Single replacements in an antibody Fv against thioredoxin

The target was thioredoxin from Desulfurobacteriaceae.

Target sequence: MEVKLILFSSKECSRCLALKSKLKELALEFGALFEEVDIDENRELAAERMVFSAPVVVLEVDGRESARWAGIFPLFPIESLLRRISS

Starting Fv, numbered sequentially along each chain: VH: EVQLQQSGPDLVKPGASVKISCKTSGYTFTDRIMHWVKQSHGKSLEWIGGIDPEDGETSYNQKFKDKATMTVDKSSSTGYMELRSLTSEDSAVYYCTRLENDYDKYAAFDYWGQGTLVTVSS VL: DIQMTQTTSSLSASLGDRVTITCSASQGIFDNVNWYQQKPDGTVKLLIYYTSRLQSGVPSRFSGSGSGTDYSLTISNLEPEDIATYYCQQVFQEPYTFGGGTKLEIK

In silico complex, binder last:
């Protein structure tokens, strides 16, 4: 079972650096893969995934989206889902 | 002691705007996200949106995106929400609250303002 | 959007009773449920967060439980100050949504 956290970021996103750091730590804790996608450099992929601004975090299980978070959101709901998946 | 003190009740005419204030004390204003919640008479609570006082970034419930504008003033530790193009459907009590969002902590609206009644007259 | 449903809109009980208020989500929310008390004067207070965690200063007669889509708030020994409306809330995803509320009255 492959679990992946994807951070859709942009250069204009002031919170994305801190968010990236915390999401990498969270991914490591639960054995998940971490990927960052700059939406300004990956416009087609962002549009395809219905990502229109940063930040957006997508959690995938075996390549299928299980949940997403956008804007300003706490990290604990993401941790709670990761913890459920890994137990 | 954490407190969120809201501005007093407003009676306003249709088509006008109103700006509600939420003055905070007892914590560092920029350490928590401020959120706004609507309660129409006899109805449940509806989340309007949140604003990060550090940088002014916002997240809106899509239902309120064209109705509400949230702002902050760091120097006075005060948040604001402006409601525009008022109709009778905007008559409600509006609350400010804060989100406990330390990554080691659970997500919850742990302290609430006292509420601001907005009445839109015909 | 995740809908939160409290099927019981009002409830009457006697002092000292054990009262349970239920809440169901339209999808799994992984225990990201909070409970709030709204007094008749409009004052709102957090009671329970993350399904079962008691907020500081809240009496231990309040407890929460549940998993998946089904959650509950229990008051084990009803007291006069518990006259209020109780709301569940999911904080799993925006928009954060509340149940319709359960108004508790004491006979």

None of these antibodies was made or assayed, and every structure and effect on binding is a prediction.

The first design carried light F92N. This CDR-L3 phenylalanine had packed against target W69, P77 and L81, with a backbone hydrogen bond to W69. The calculation strongly disfavored the replacement. No reliable binding pose emerged, probably because a small polar amide could not cover that hydrophobic patch.

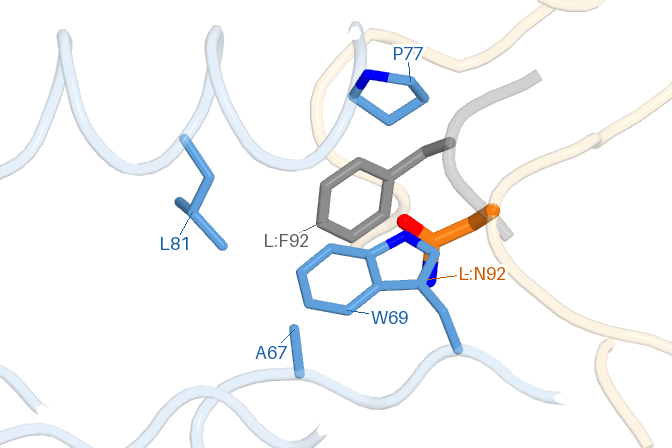
Light F92N near target A67, W69, P77 and L81, with the old side chain gray, the new one orange and target residues blue. Dashes in these pictures mark polar contacts in a single prediction; the discussion ignores those that don't recur across predictions.

Light N32F replaced a CDR-L1 asparagine that rested on target P77 and hydrogen-bonded to S80. It was heavily disfavored, and the complex could not be modelled with confidence. The ring could not supply the hydrogen bond and may have been too bulky.

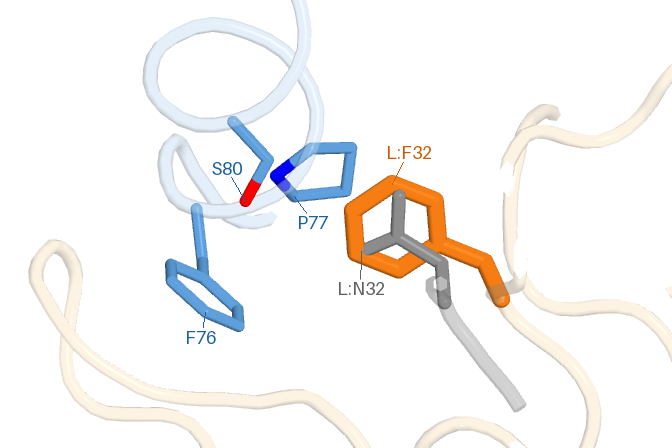
Light N32F beside target F76, P77 and S80.

Light F30L changed a CDR-L1 ring lying against target L81 and R84. The calculation disfavored it. Leucine kept those contacts and reached target S80, but light F92 lost touch with target L81. A branched side chain probably fitted this helix surface less well than a flat ring.

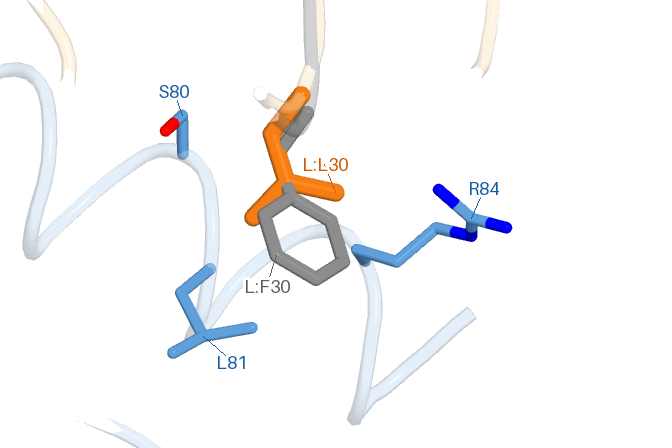
Light F30L with target S80, L81 and R84.

In light N32D, the asparagine contacting target P77 and S80 became aspartate. This design was strongly disfavored and had no dependable pose. Because the two residues are nearly the same shape, the likely cause was burial of a charge or loss of the amide's hydrogen-bond donor.

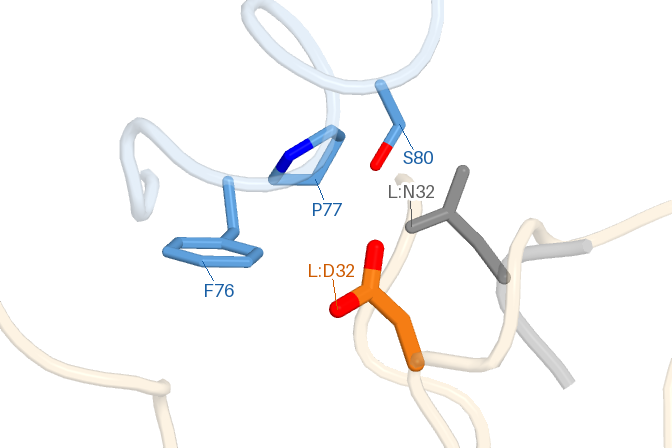
Light N32D beside target F76, P77 and S80.

Heavy I51L altered a CDR-H2 residue that only grazed target I72. The calculation was indifferent, and the starting Fv remained the running best. Leucine made equally marginal contact, suggesting that this conservative exchange mattered little to the interface.

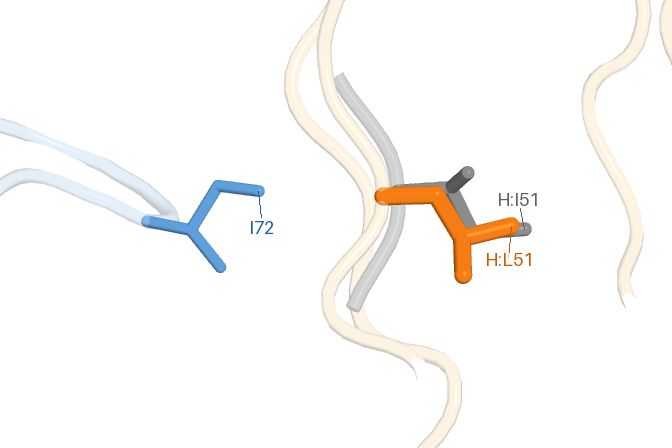
Heavy I51L near target I72.

Heavy G50H added a side chain to the neighboring glycine, which also had minimal contact with target I72. The result was strongly disfavored, with no trustworthy placement of the Fv. Histidine may have crowded the target loop or the antibody's own structure, although no contacts were available to confirm this.

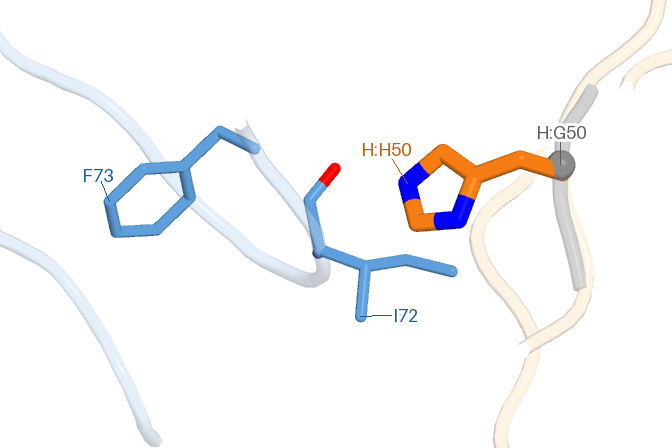
Heavy G50H, overlaid on the earlier design's pose, with target I72 and F73.

Light F30Y added a hydroxyl to the ring that lay on target L81 and R84. The calculation favored this design, and it became the running best. Tyrosine retained both contacts and added target S80. Leucine had also reached S80, so that contact alone did not explain the gain. An aromatic face with a polar tip plausibly suited this mix of hydrophobic and polar neighbors.

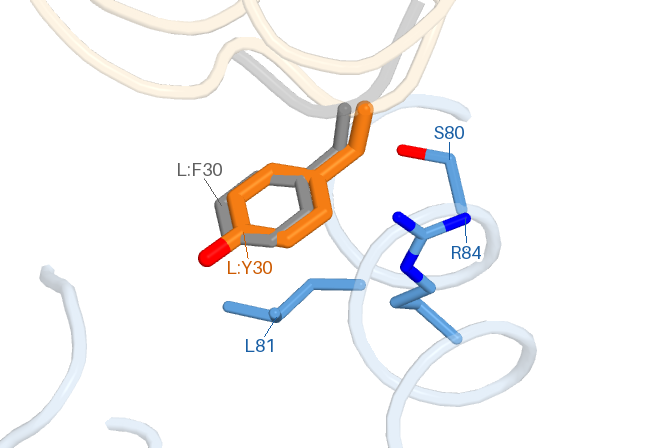
Light F30Y with target S80, L81 and R84.

Heavy Y103K replaced a CDR-H3 tyrosine packed against target K22 and L75. It was neither favored nor disfavored, and was not kept. Lysine touched only L75. Elsewhere, light D31 formed a salt bridge with target R84 and light F92 reached target A67, while light Y30 lost target S80. The ring appeared dispensable, perhaps because lysine's aliphatic stem could serve against L75.

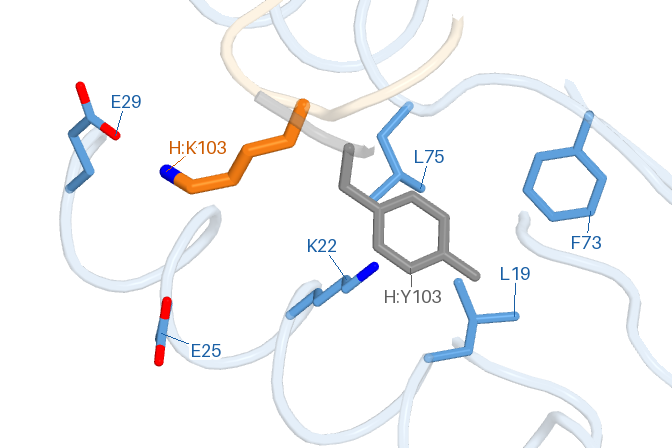
Heavy Y103K among target L19, K22, E25, E29, F73 and L75.

Light E94Q removed the charge from a CDR-L3 glutamate that skirted target A70 and I72. This replacement was favored and joined light F30Y in the running best. Glutamine hydrogen-bonded to the backbone of target I72, and heavy I33 took over from heavy S59 in packing against that residue. A neutral amide, able to donate as well as accept hydrogen bonds, probably suited this nonpolar loop better than a carboxylate.

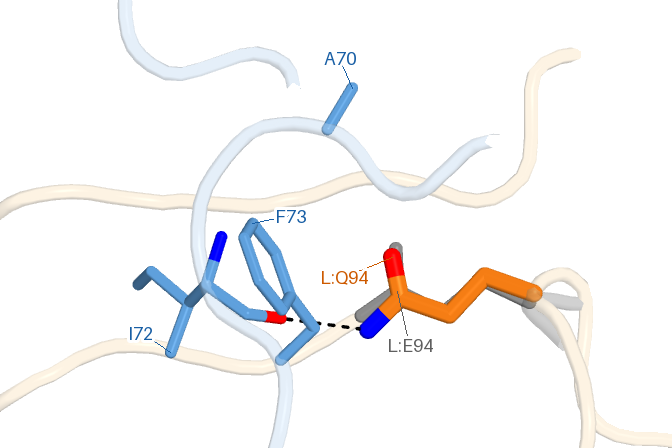
Light E94Q near target A70, I72 and F73.

Light F92L exchanged the ring, which now packed against target A67, W69, P77 and L81, for an aliphatic side chain. The design was strongly disfavored. The backbone hydrogen bond to W69 survived, but the packing did not. Light Y30 also lost target S80, and a salt bridge present in the running best between heavy D104 and target K22 disappeared, while one formed between light D31 and target R84. Hydrophobicity alone seemed insufficient without the ring's breadth.

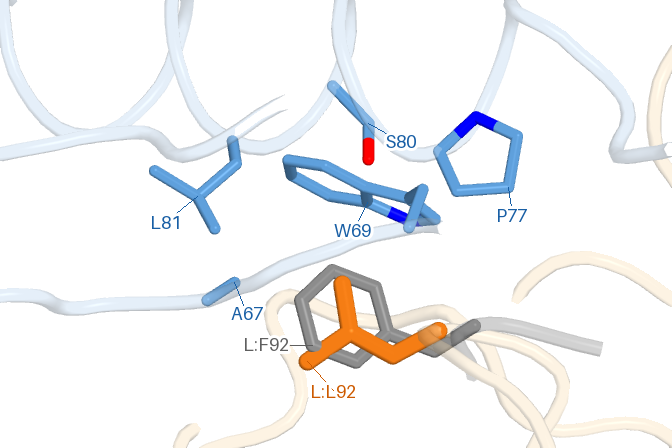
Light F92L with target A67, W69, P77, S80 and L81.

Light N32Q lengthened the amide contacting target P77 and S80 by a methylene. The calculation disfavored it by a wide margin. Glutamine preserved both the packing and the hydrogen bond, so its own contacts did not explain the result. Light Y30 lost target S80 and the heavy D104 salt bridge broke, whereas light D31 gained target R84 and heavy S59 regained target I72. The extra length may have strained a closely fitted site.

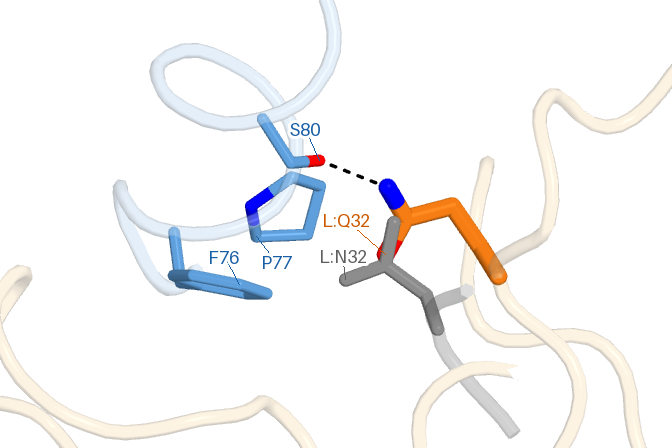
Light N32Q beside target F76, P77 and S80.

Light Y50F removed the hydroxyl from a CDR-L2 ring resting on target F76. The prediction was essentially unchanged, and tyrosine was retained. Phenylalanine stayed on F76 and also touched target S80, suggesting that the hydroxyl contributed little.

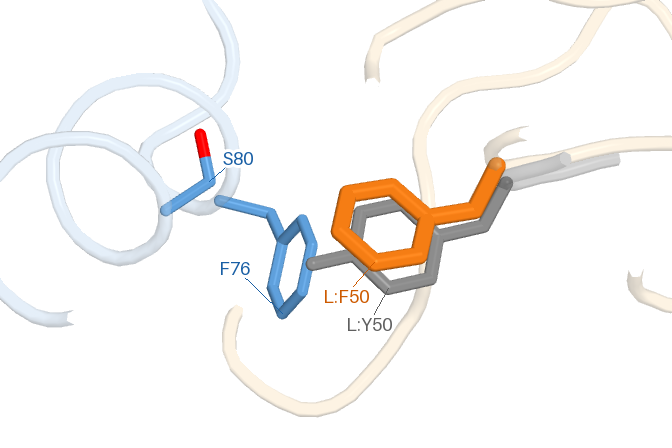
Light Y50F with target F76 and S80.

Light Y30L put leucine in place of the tyrosine covering target S80, L81 and R84. It was heavily disfavored relative to the running best. Leucine touched the same residues, while heavy S59 regained target I72 and the heavy D104 salt bridge was lost. As with light F30L, the quality of an aromatic fit probably mattered more than which residues were reached.

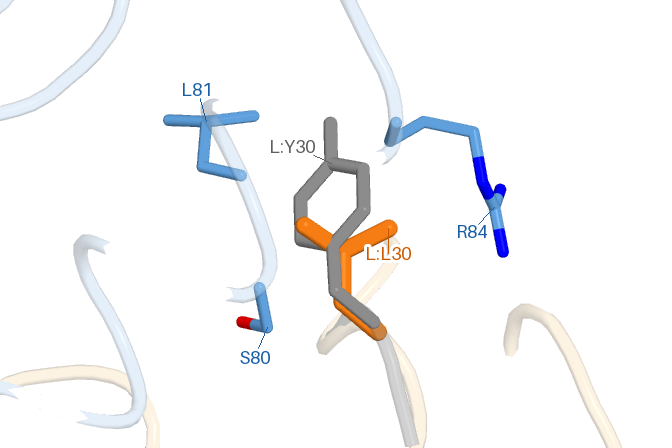
Light Y30L with target S80, L81 and R84.

Heavy Y106F took the hydroxyl from a CDR-H3 tyrosine that also packed on target F76. The calculation showed no clear preference, and the running best stood. The ring kept its contact, which probably needed no hydroxyl, and heavy Y103 reached target L26. The salt bridge from heavy D104 to target K22 was lost here too, so its absence was unlikely to explain the large penalties in other designs.

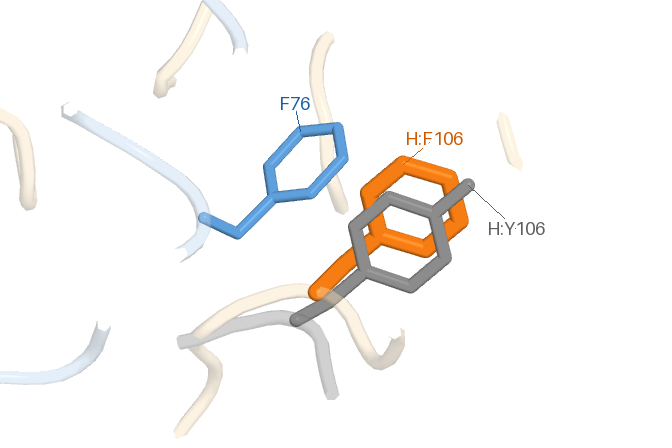
Heavy Y106F against target F76.

Heavy Y103F modified the tyrosine that now lay against target L19, K22 and L75. The outcome was neutral, and the replacement was not adopted. Phenylalanine kept L75 and exchanged the other contacts for target A18. Together with the lysine design, this suggested a tolerant position whose only constant partner was L75.

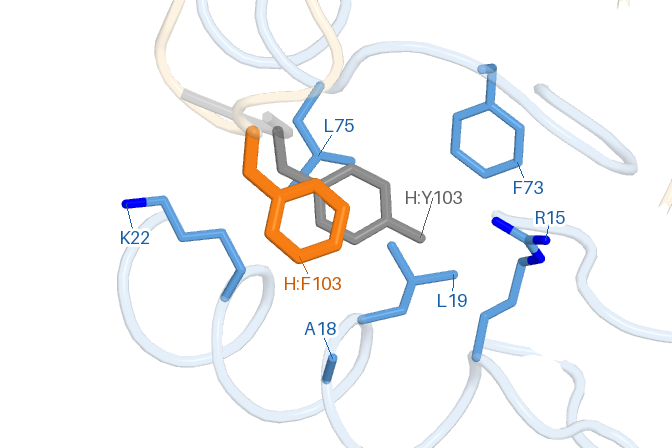
Heavy Y103F among target R15, A18, L19, K22, F73 and L75.

Light F92I placed a beta-branched residue where the ring met target A67, W69, P77 and L81. The calculation strongly disfavored it. Isoleucine held the backbone hydrogen bond to W69 but packed only on P77. Light Q93 lost its hydrogen bond to the backbone of target R68, light Y30 lost target S80, and the heavy D104 salt bridge was absent. Like asparagine and leucine, isoleucine appeared too small to span the patch.

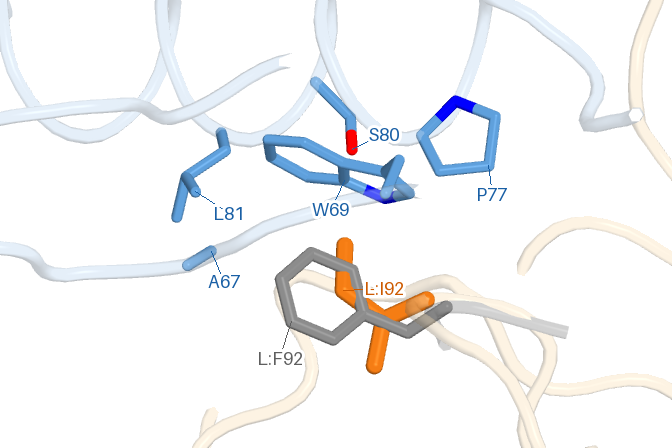
Light F92I with target A67, W69, P77, S80 and L81.

Heavy A107Y enlarged a CDR-H3 alanine that sat against target P74. This design was strongly disfavored. Tyrosine still touched P74 but gained no new partner, and the heavy D104 salt bridge was lost. The contacts gave no clear explanation, though a large ring may have crowded a space suited to a methyl group.

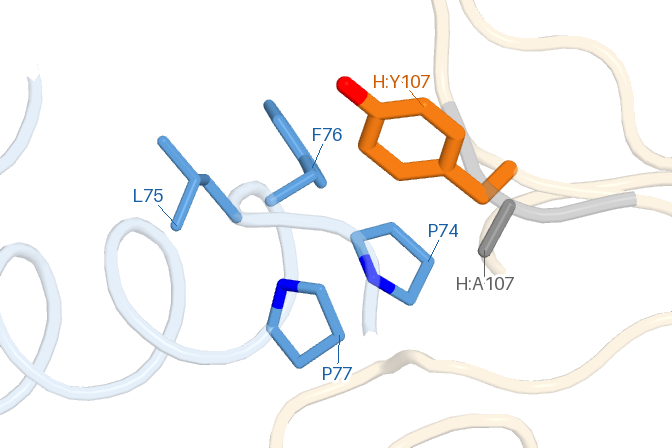
Heavy A107Y near target P74, L75, F76 and P77.

The best design overall combined light F30Y and light E94Q. The calculation strongly favored it over the starting Fv and modelled its interface with confidence.

Final sequence: VH: EVQLQQSGPDLVKPGASVKISCKTSGYTFTDRIMHWVKQSHGKSLEWIGGIDPEDGETSYNQKFKDKATMTVDKSSSTGYMELRSLTSEDSAVYYCTRLENDYDKYAAFDYWGQGTLVTVSS VL: DIQMTQTTSSLSASLGDRVTITCSASQGIYDNVNWYQQKPDGTVKLLIYYTSRLQSGVPSRFSGSGSGTDYSLTISNLEPEDIATYYCQQVFQQPYTFGGGTKLEIK

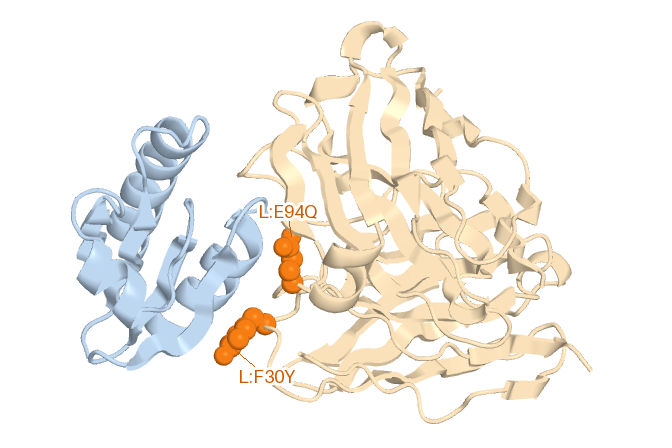
The final complex, with the target pale blue, the Fv pale orange and side chains that differ from the start shown as orange spheres.

The predictions favored a binder that covered target W69 and the helix from P77 to R84 with well-fitted light-chain residues. They preferred phenylalanine at light 92, spanning target A67, W69, P77 and L81, and an aromatic residue at light 30, with tyrosine best against target S80, L81 and R84. Light 32 called for asparagine, a short neutral amide that hydrogen-bonded to target S80, and light 94 for glutamine over glutamate beside the target I72 backbone.

Against target F76, either tyrosine or phenylalanine served at light 50 and heavy 106. Heavy 103 tolerated phenylalanine or lysine, and heavy 51 tolerated leucine. Heavy D52 and D55 formed salt bridges with target R15, but their importance was not tested. The changes to avoid, according to the calculation, were loss of the ring at light 30 or 92, added size or negative charge at light 32, and bulky side chains in place of heavy G50 or A107.